The target is a bacterial methylmalonyl-CoA epimerase.

Target sequence: MKPMRLHHVGIIMPSMEKAEAFMDQFRLETDYMEYVEAYHAHCLFTKYGKDESPVELIIPTEGVLTEFRNGKGGLHHIAFEVEDVEKARREFEDKGLEMLEKEAVPGAGGIIVNFLRPRYGFGVLVEFVEQKN

Starting binder: MKKNLTLAEVIEQAKALRAEYEGSDDPNDLDINDALFELVESYNAHVKDPSRKILLQESANDPGAGIGYLIRQAEALKAAQ

Computed backbone of the complex, before any changes:
Amino acid sequence: MKPMRLHHVGIIMPSMEKAEAFMDQFRLETDYMEYVEAYHAHCLFTKYGKDESPVELIIPTEGVLTEFRNGKGGLHHIAFEVEDVEKARREFEDKGLEMLEKEAVPGAGGIIVNFLRPRYGFGVLVEFVEQKN
Amino acid sequence: MKKNLTLAEVIEQAKALRAEYEGSDDPNDLDINDALFELVESYNAHVKDPSRKILLQESANDPGAGIGYLIRQAEALKAAQ
């Protein structure tokens, strides 16, 4: 059984201007950006090299994410890649490790996702990502 | 916990949870998140119409935002009855 690959780190930004400043400071470039209805947010993924993982900059326009850390934003989640997010949910739940969603949720770039409950992620919000081929 | 809560009961318990969270110098975020999840499930599990379910989105990583979001949704659903 091989180790899970880190797919990305998710960071909530209170504005597009802040996301752009972050990328400038750390010399990151946009790979793609899509609006994700499920989260009411622009989700921006950065370019990355071989054996690297992107940053996801999340710029919410409404809803609960706009209130994250009193609107200041910040580090929100880490994500591991899996081949099948629904199978992963069943396997984790068979071990008593419950996920947040009963059904996988669409994300940017054609991915589908679910989240482990924070109690089982040691206080970190852990996402599982299925990359559609 | 009561497994079949009304919207009024959900709102009452969510406000109590918010008071606990806001009144603590060092709240246990994991316990608050668990309580929030169970509260939503105690209502949602018995709702037949999907449009009347409460959505617990992303709130697992900010209990304060999550409680507020739950209360707003529950109040809107109650007002629409």

Nothing here was measured in a lab: structures and binding effects alike are computed predictions.

In the starting binder, loop residue Q57 hydrogen-bonds to the backbone of target A38 and rests on target V64, while N4 and P63 make no lasting contact. How would you describe the impact of N4->D/Q57->S/P63->I on binding? Strongly positive, by prediction, so this design becomes the baseline for the next swaps. S57 hydrogen-bonds to target Y39, sits against F115 and uses its backbone to bond with E101. Binder Y69 also picks up target G63. Since D4 and I63 stay off the target, a better fit for the small serine is the likeliest explanation, though the three swaps aren't separated.

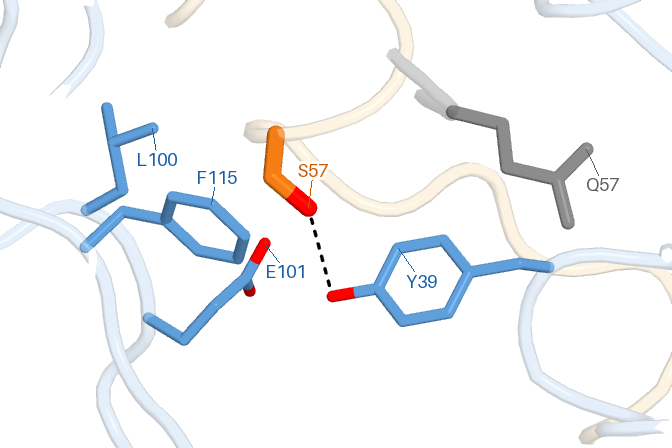
Q57->S beside target Y39, L100, E101 and F115, with the old side chain in gray, the new one in orange and target residues in blue. Dashes in these pictures mark polar contacts in a single prediction; some don't hold up in repeat predictions, and the text doesn't count them.

Binder L55 nestles among target A38, Y39, E101 and V105, and binder L56 touches target L100 and makes a backbone hydrogen bond to E101. Binder A60 and A65 rest on target L125 and E67, respectively. Is L55->I/L56->K/A60->M/A65->Y a good idea or a bad one? Bad: predicted binding drops sharply, and the baseline stays. No reliable bound arrangement emerges. The alanine sites may lack room for large side chains, or the leucines may be hard to replace.

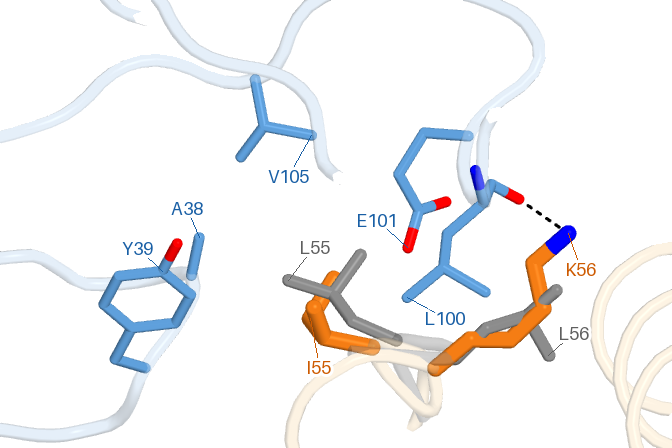
L55->I/L56->K with target A38, Y39, L100, E101 and V105.

On the binder's second helix, L30 leans on target P118 and R119, and N33 grazes P118. In the binder's loop, D62 lies against target F68 and hydrogen-bonds to the backbone of R69. Is binding better after L30->W/N33->M/D62->F, or not? Not: it's predicted to be much worse. The binder can't be placed with confidence, perhaps because phenylalanine can't supply aspartate's polar contact or the added bulk doesn't fit.

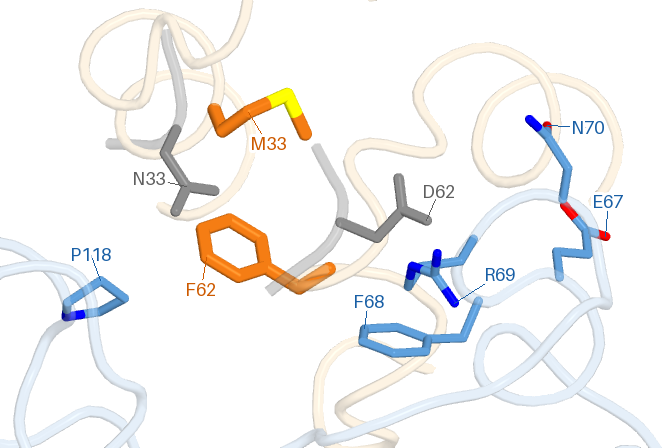
N33->M/D62->F with target E67, F68, R69, N70 and P118.

Next to L30, binder D31 forms a salt bridge with target R119. Binder S57 sits by target Y39, E101 and F115, and its neighbor E58 touches target Y39 and V64. Will the target be bound less tightly after L30->Y/D31->Y/S57->Y/E58->M? Yes, far less tightly in the model, with no convincing complex. Crowding at position 57 and the loss of a charge pair are both plausible causes.

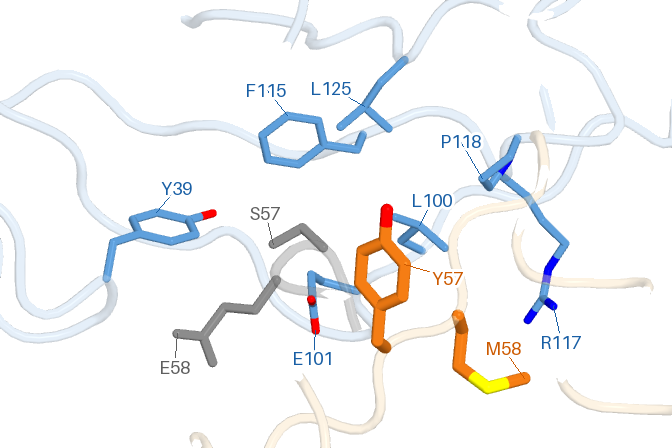
S57->Y/E58->M with target residues including Y39, E101 and F115.

What is the impact of L30->Q alone, at the leucine lying against target P118 and R119? Negligible, the prediction says, and the swap isn't kept. Glutamine touches the same pair and makes backbone-involving hydrogen bonds with R119. Those bonds may only repay the cost of taking a polar group out of water.

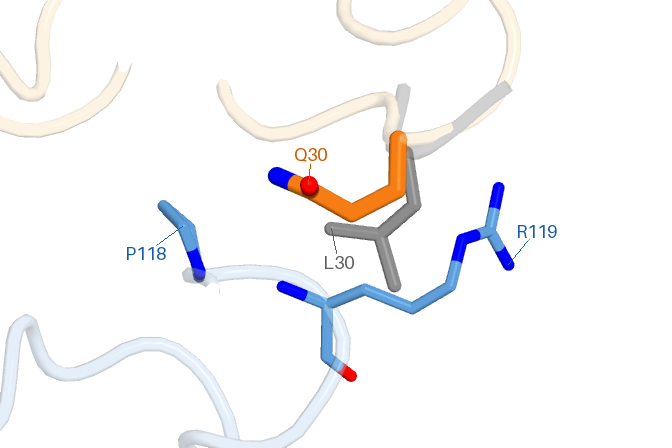
L30->Q beside target P118 and R119.

Binder D31 pairs with target R119, binder S59 skims target V64, and binder A65 meets target E67. So, D31->W/S59->M/A65->V: good idea or bad? Bad, as modelled binding falls. M59 and V65 keep much the same contacts as before, but W31 has no stable partner. That points to the missing salt bridge, although position 31 isn't tested alone.

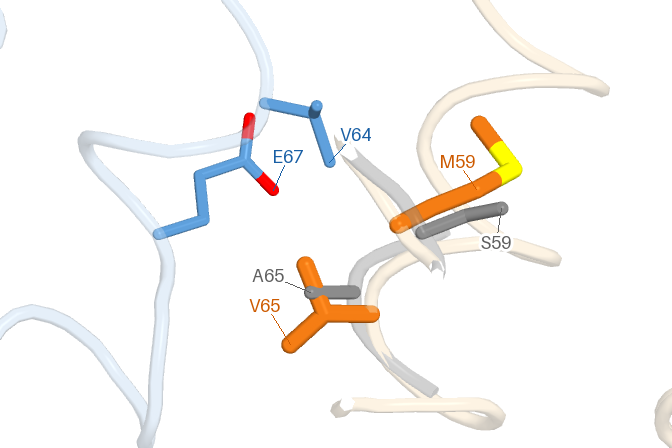
S59->M/A65->V with target V64 and E67.

Binder P50 lies in the loop and makes no consistent contact with the target. Is binding better after P50->G? Better, yes, according to the prediction, and G50 joins the baseline. Glycine doesn't engage the target either, so contacts don't explain the gain. A more flexible backbone might help the following stretch of loop settle into place.

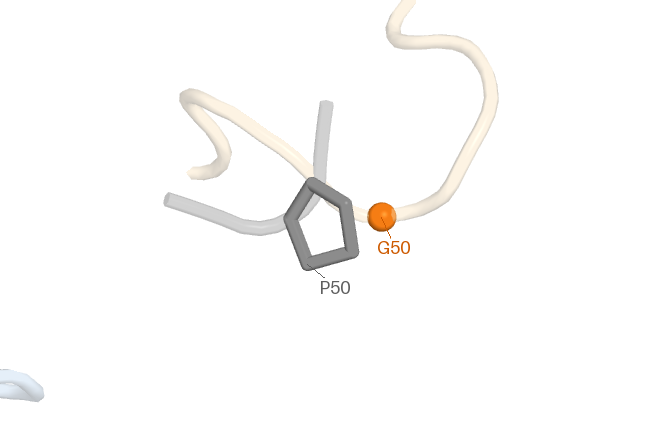
P50->G, with no target residue near enough to draw.

Binder L30 now rests on target R119 and bonds to it through the backbone. Binder N33 brushes target P118, while binder G23 and Q73 have no regular partners on the target. Will G23->A/L30->Q/N33->Q/Q73->K loosen binding? No, it's predicted to tighten, and all four swaps enter the baseline. Q30 adds contact with target P118 and a hydrogen bond to the backbone of R119. Q33 still only brushes P118, and A23 and K73 stay clear. L30->Q was neutral on an earlier baseline, so the credit is uncertain; alanine may help by steadying the first helix.

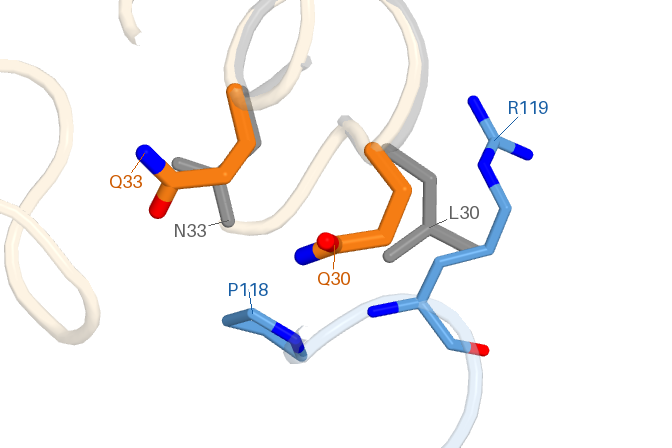
L30->Q/N33->Q beside target P118 and R119.

Binder N61 tucks against target F68, H76 and L125 and hydrogen-bonds to the backbone of H76. How does N61->V affect predicted binding? Negatively, so asparagine stays. Valine still touches F68 and L125 but loses H76 altogether. This spot seems to need a polar group that can pair with the target's backbone, which a hydrocarbon side chain can't do.

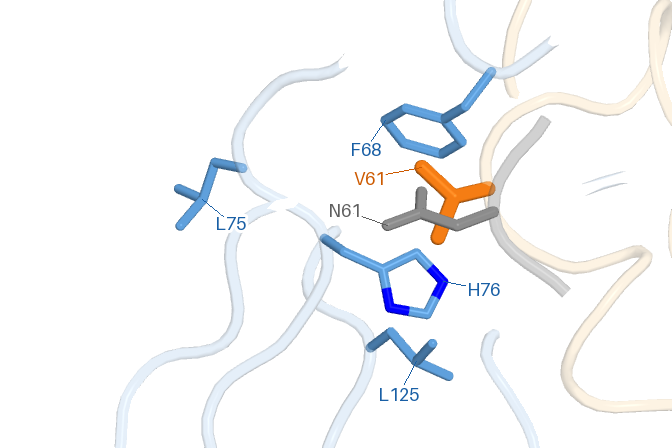
N61->V among target F68, L75, H76 and L125.

Binder Q33 grazes target P118. Binder L55, S57 and E58 all meet target Y39, with S57 now hydrogen-bonding to target E101 through both side chain and backbone. Is Q33->I/L55->N/S57->E/E58->T a good idea? No, computed binding falls steeply, leaving no trustworthy placement. A glutamate at 57 could repel target E101, while asparagine at 55 gives up hydrophobic surface.

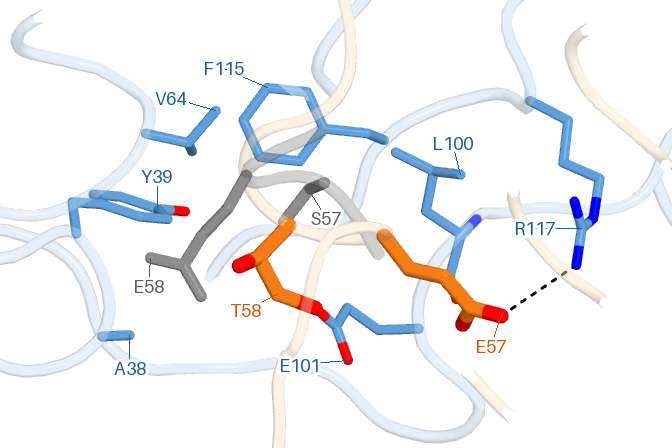
S57->E/E58->T with target residues including Y39, V64, E101 and F115.

Binder Q30 hydrogen-bonds with target R119, and binder Q33 skims target P118. In the binder's loop, E58 lies against target Y39 and V64, and S59 just reaches V64. Does Q30->D/Q33->L/E58->Q/S59->V improve binding? No, it's predicted to be about unchanged, so the baseline holds. L33 and V59 sit more closely against target P118 and V64, and Q58 bonds to the backbone of target A38. However, D30 lacks the hydrogen bonds to R119, and binder R52 lets go of target H40. The gains and losses may cancel.

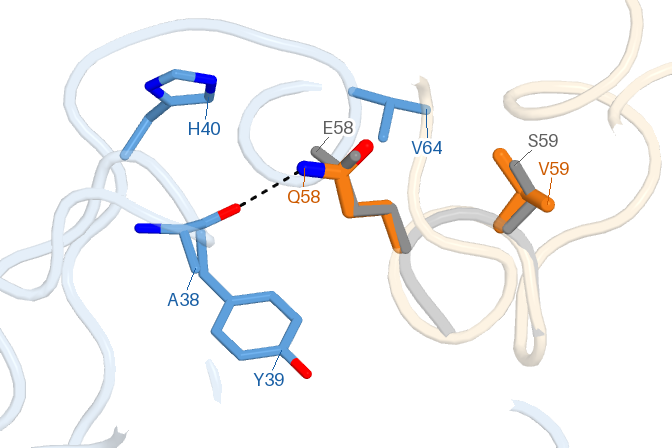
E58->Q/S59->V with target A38, Y39, H40 and V64.

Binder S57 hydrogen-bonds to target Y39 and E101 while touching F115. Will the target be held less tightly after S57->V? Yes, much less tightly, by prediction. This single swap leaves the model without a dependable complex. Valine has no hydroxyl and branches close to the backbone, so it probably both forfeits hydrogen bonds and crowds the site.

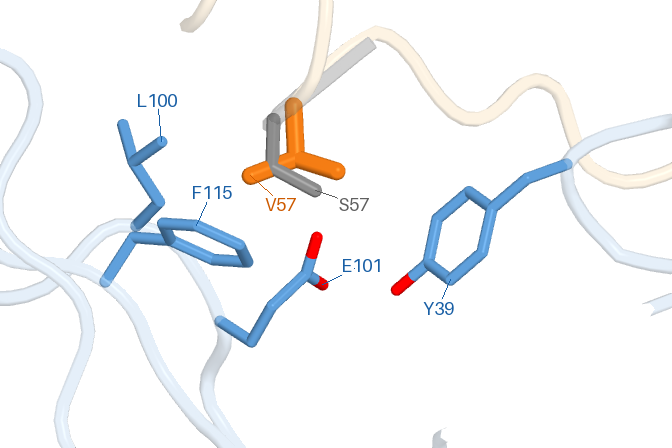
S57->V beside target Y39, L100, E101 and F115.

Binder R52 hydrogen-bonds to the backbone of target E37 and to target H40, which it also lies against. What impact does R52->Q have? Most likely a negligible one, going by the computation, and it isn't adopted. Q52 holds none of those contacts, which suggests they add little net stability.

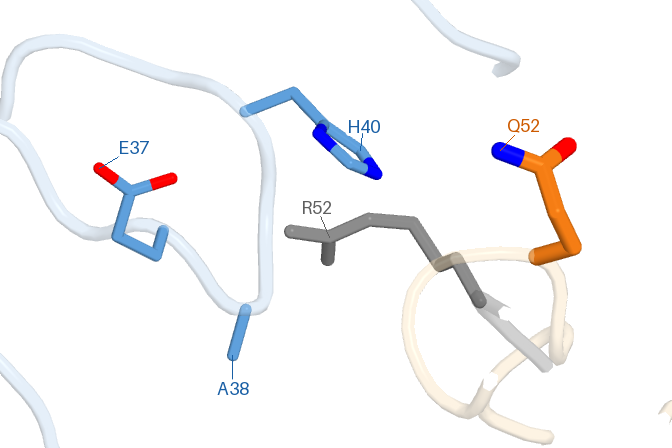
R52->Q near target E37, A38 and H40.

And R52->H, replacing the same link to target E37 and H40: good idea or bad? Neither, really. Predicted binding holds steady, and arginine remains. Histidine makes no lasting contact, and binder E58 slips off target V64. Two replacements now suggest that this arginine is optional, despite its hydrogen bonds.

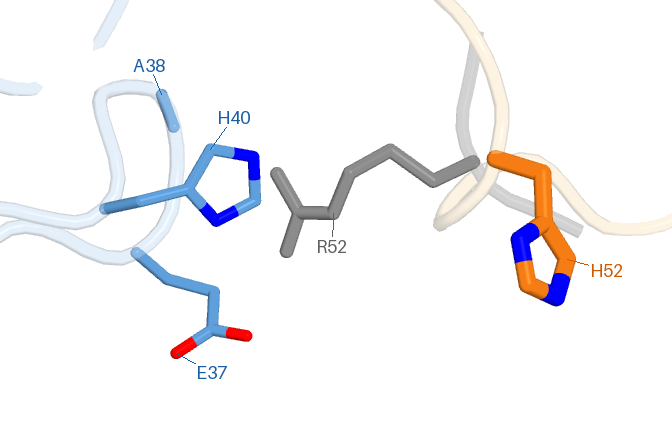
R52->H near target E37, A38 and H40.

Binder D34 forms salt bridges with target R117 and R119, while binder L55, L56 and S57 line the patch around target Y39, L100 and E101. Is binding better after D34->V/L55->M/L56->I/S57->Y, or not? It's far worse in the prediction, with no credible bound position. Tyrosine may be too large for the serine's site, and valine can't pair with the arginines, but their effects can't be separated from the other swaps.

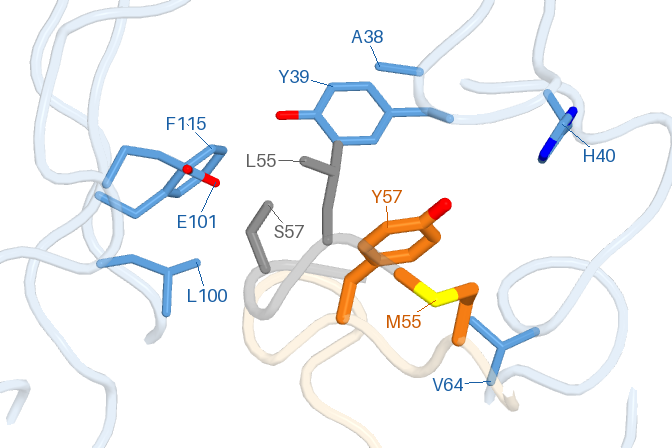
L55->M/S57->Y with target residues including A38, Y39, E101 and F115.

Binder Q30 bonds with target R119, binder S57 with target Y39 and E101, and binder A65 rests on target E67. Will Q30->F/S57->V/A65->R weaken the hold? Yes, the modelled hold is far weaker, and the binder's placement is uncertain. S57->V does that much alone, so the other swaps evidently don't rescue it, even with an arginine introduced near E67.

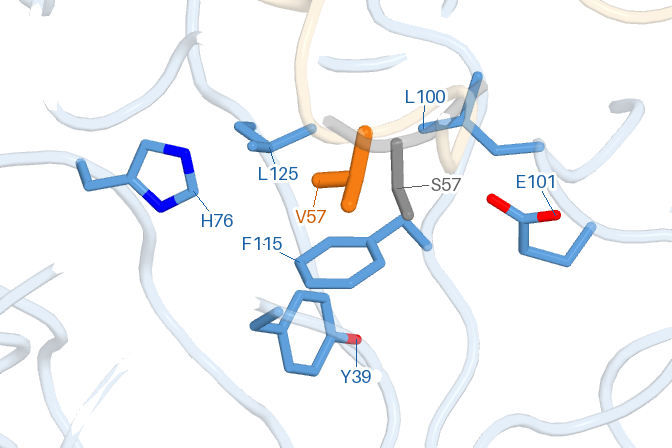
S57->V with target residues including Y39, L100, E101 and F115.

Binder F37 covers target L100 and P118, and binder R52 reaches target E37 and H40. Binder L55 fills the patch by target Y39 and V105, and binder N61 bonds to target H76. How would you rate F37->V/R52->N/L55->R/N61->L? Strongly negative for predicted binding. The binder shifts, V37 and N52 lose touch with the target, and Q30's contacts rearrange. R55 gains a salt bridge with target E101 and a bond to A38's backbone, while L61 moves to target Y39, L65 and F115. These new contacts apparently can't make up for the original fit.

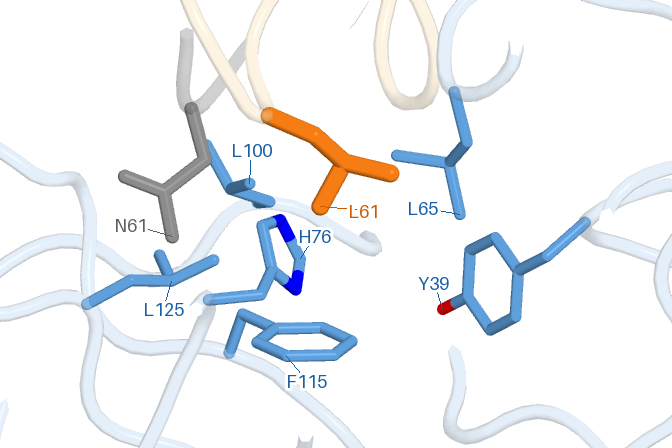
N61->L with target Y39, L65, H76, L100, F115 and L125.

Binder D34 pairs with target R117 and R119, and binder R72 with target E67. Binder F37 touches target L100 and P118, and binder S57 bonds to target Y39 and E101. Is D34->E/F37->V/S57->H/R72->K good or bad for binding? Bad, with a large predicted drop and no reliable complex. Both charges are preserved, so suspicion falls on the bulky histidine and the missing phenyl ring, though neither is isolated.

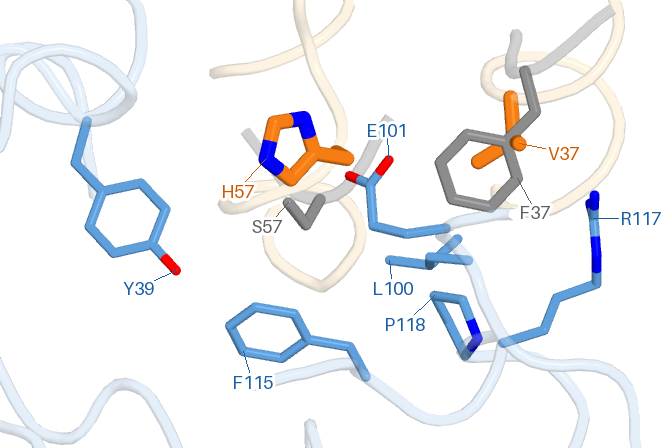
F37->V/S57->H with target Y39, L100, E101, F115, R117 and P118.

Binder L55 sits among target A38, Y39, E101 and V105. Is binding better after L55->S? No, it's predicted to be worse, and leucine stays. Serine only skims A38, Y39 and E101. Its neighbors suffer too: L56 loses its backbone bond to target E101, and S57 and E58 lose their contacts with target Y39. Leucine's bulk probably holds this whole stretch of loop in position.

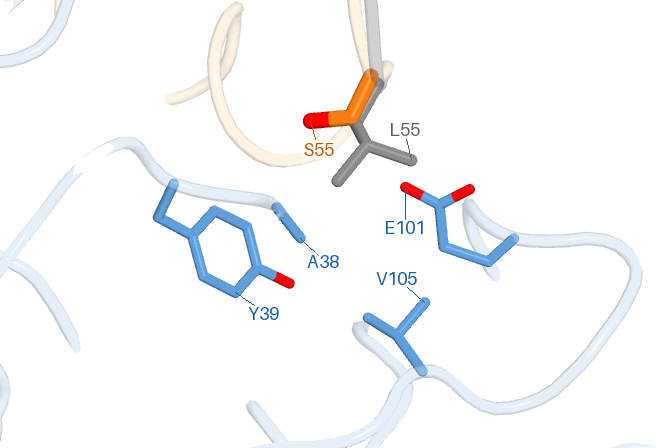
L55->S among target A38, Y39, E101 and V105.

The best design overall carries N4->D/G23->A/L30->Q/N33->Q/P50->G/Q57->S/P63->I/Q73->K and is predicted to bind far better than the start.

Its sequence: MKKDLTLAEVIEQAKALRAEYEASDDPNDQDIQDALFELVESYNAHVKDGSRKILLSESANDIGAGIGYLIRKAEALKAAQ

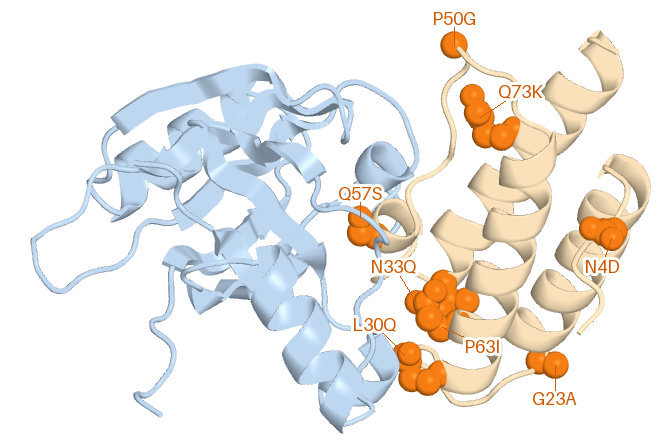
The whole final complex, with the target in pale blue, the binder in pale orange and side chains that differ from the start as orange spheres.

So what does this target want? Above all, the predictions favor a binder loop fitted closely around target Y39, E101 and F115. That means a small, hydrogen-bonding serine at binder position 57, a hydrophobic leucine at 55, and an asparagine at 61 to reach the backbone of target H76. Just upstream, glycine is favored over proline at 50.

The favored helices offer acidic D31 and D34 to the target's R117 and R119 patch, aromatic F37 to target L100 and P118, and basic R72 to target E67, although these positions were only changed in combination. Binder positions 30 and 52 look more forgiving. The predictions argue against larger or branched side chains at 57, a small polar one at 55, a purely hydrophobic one at 61 and, less certainly, giving up the acids that face the target's arginines.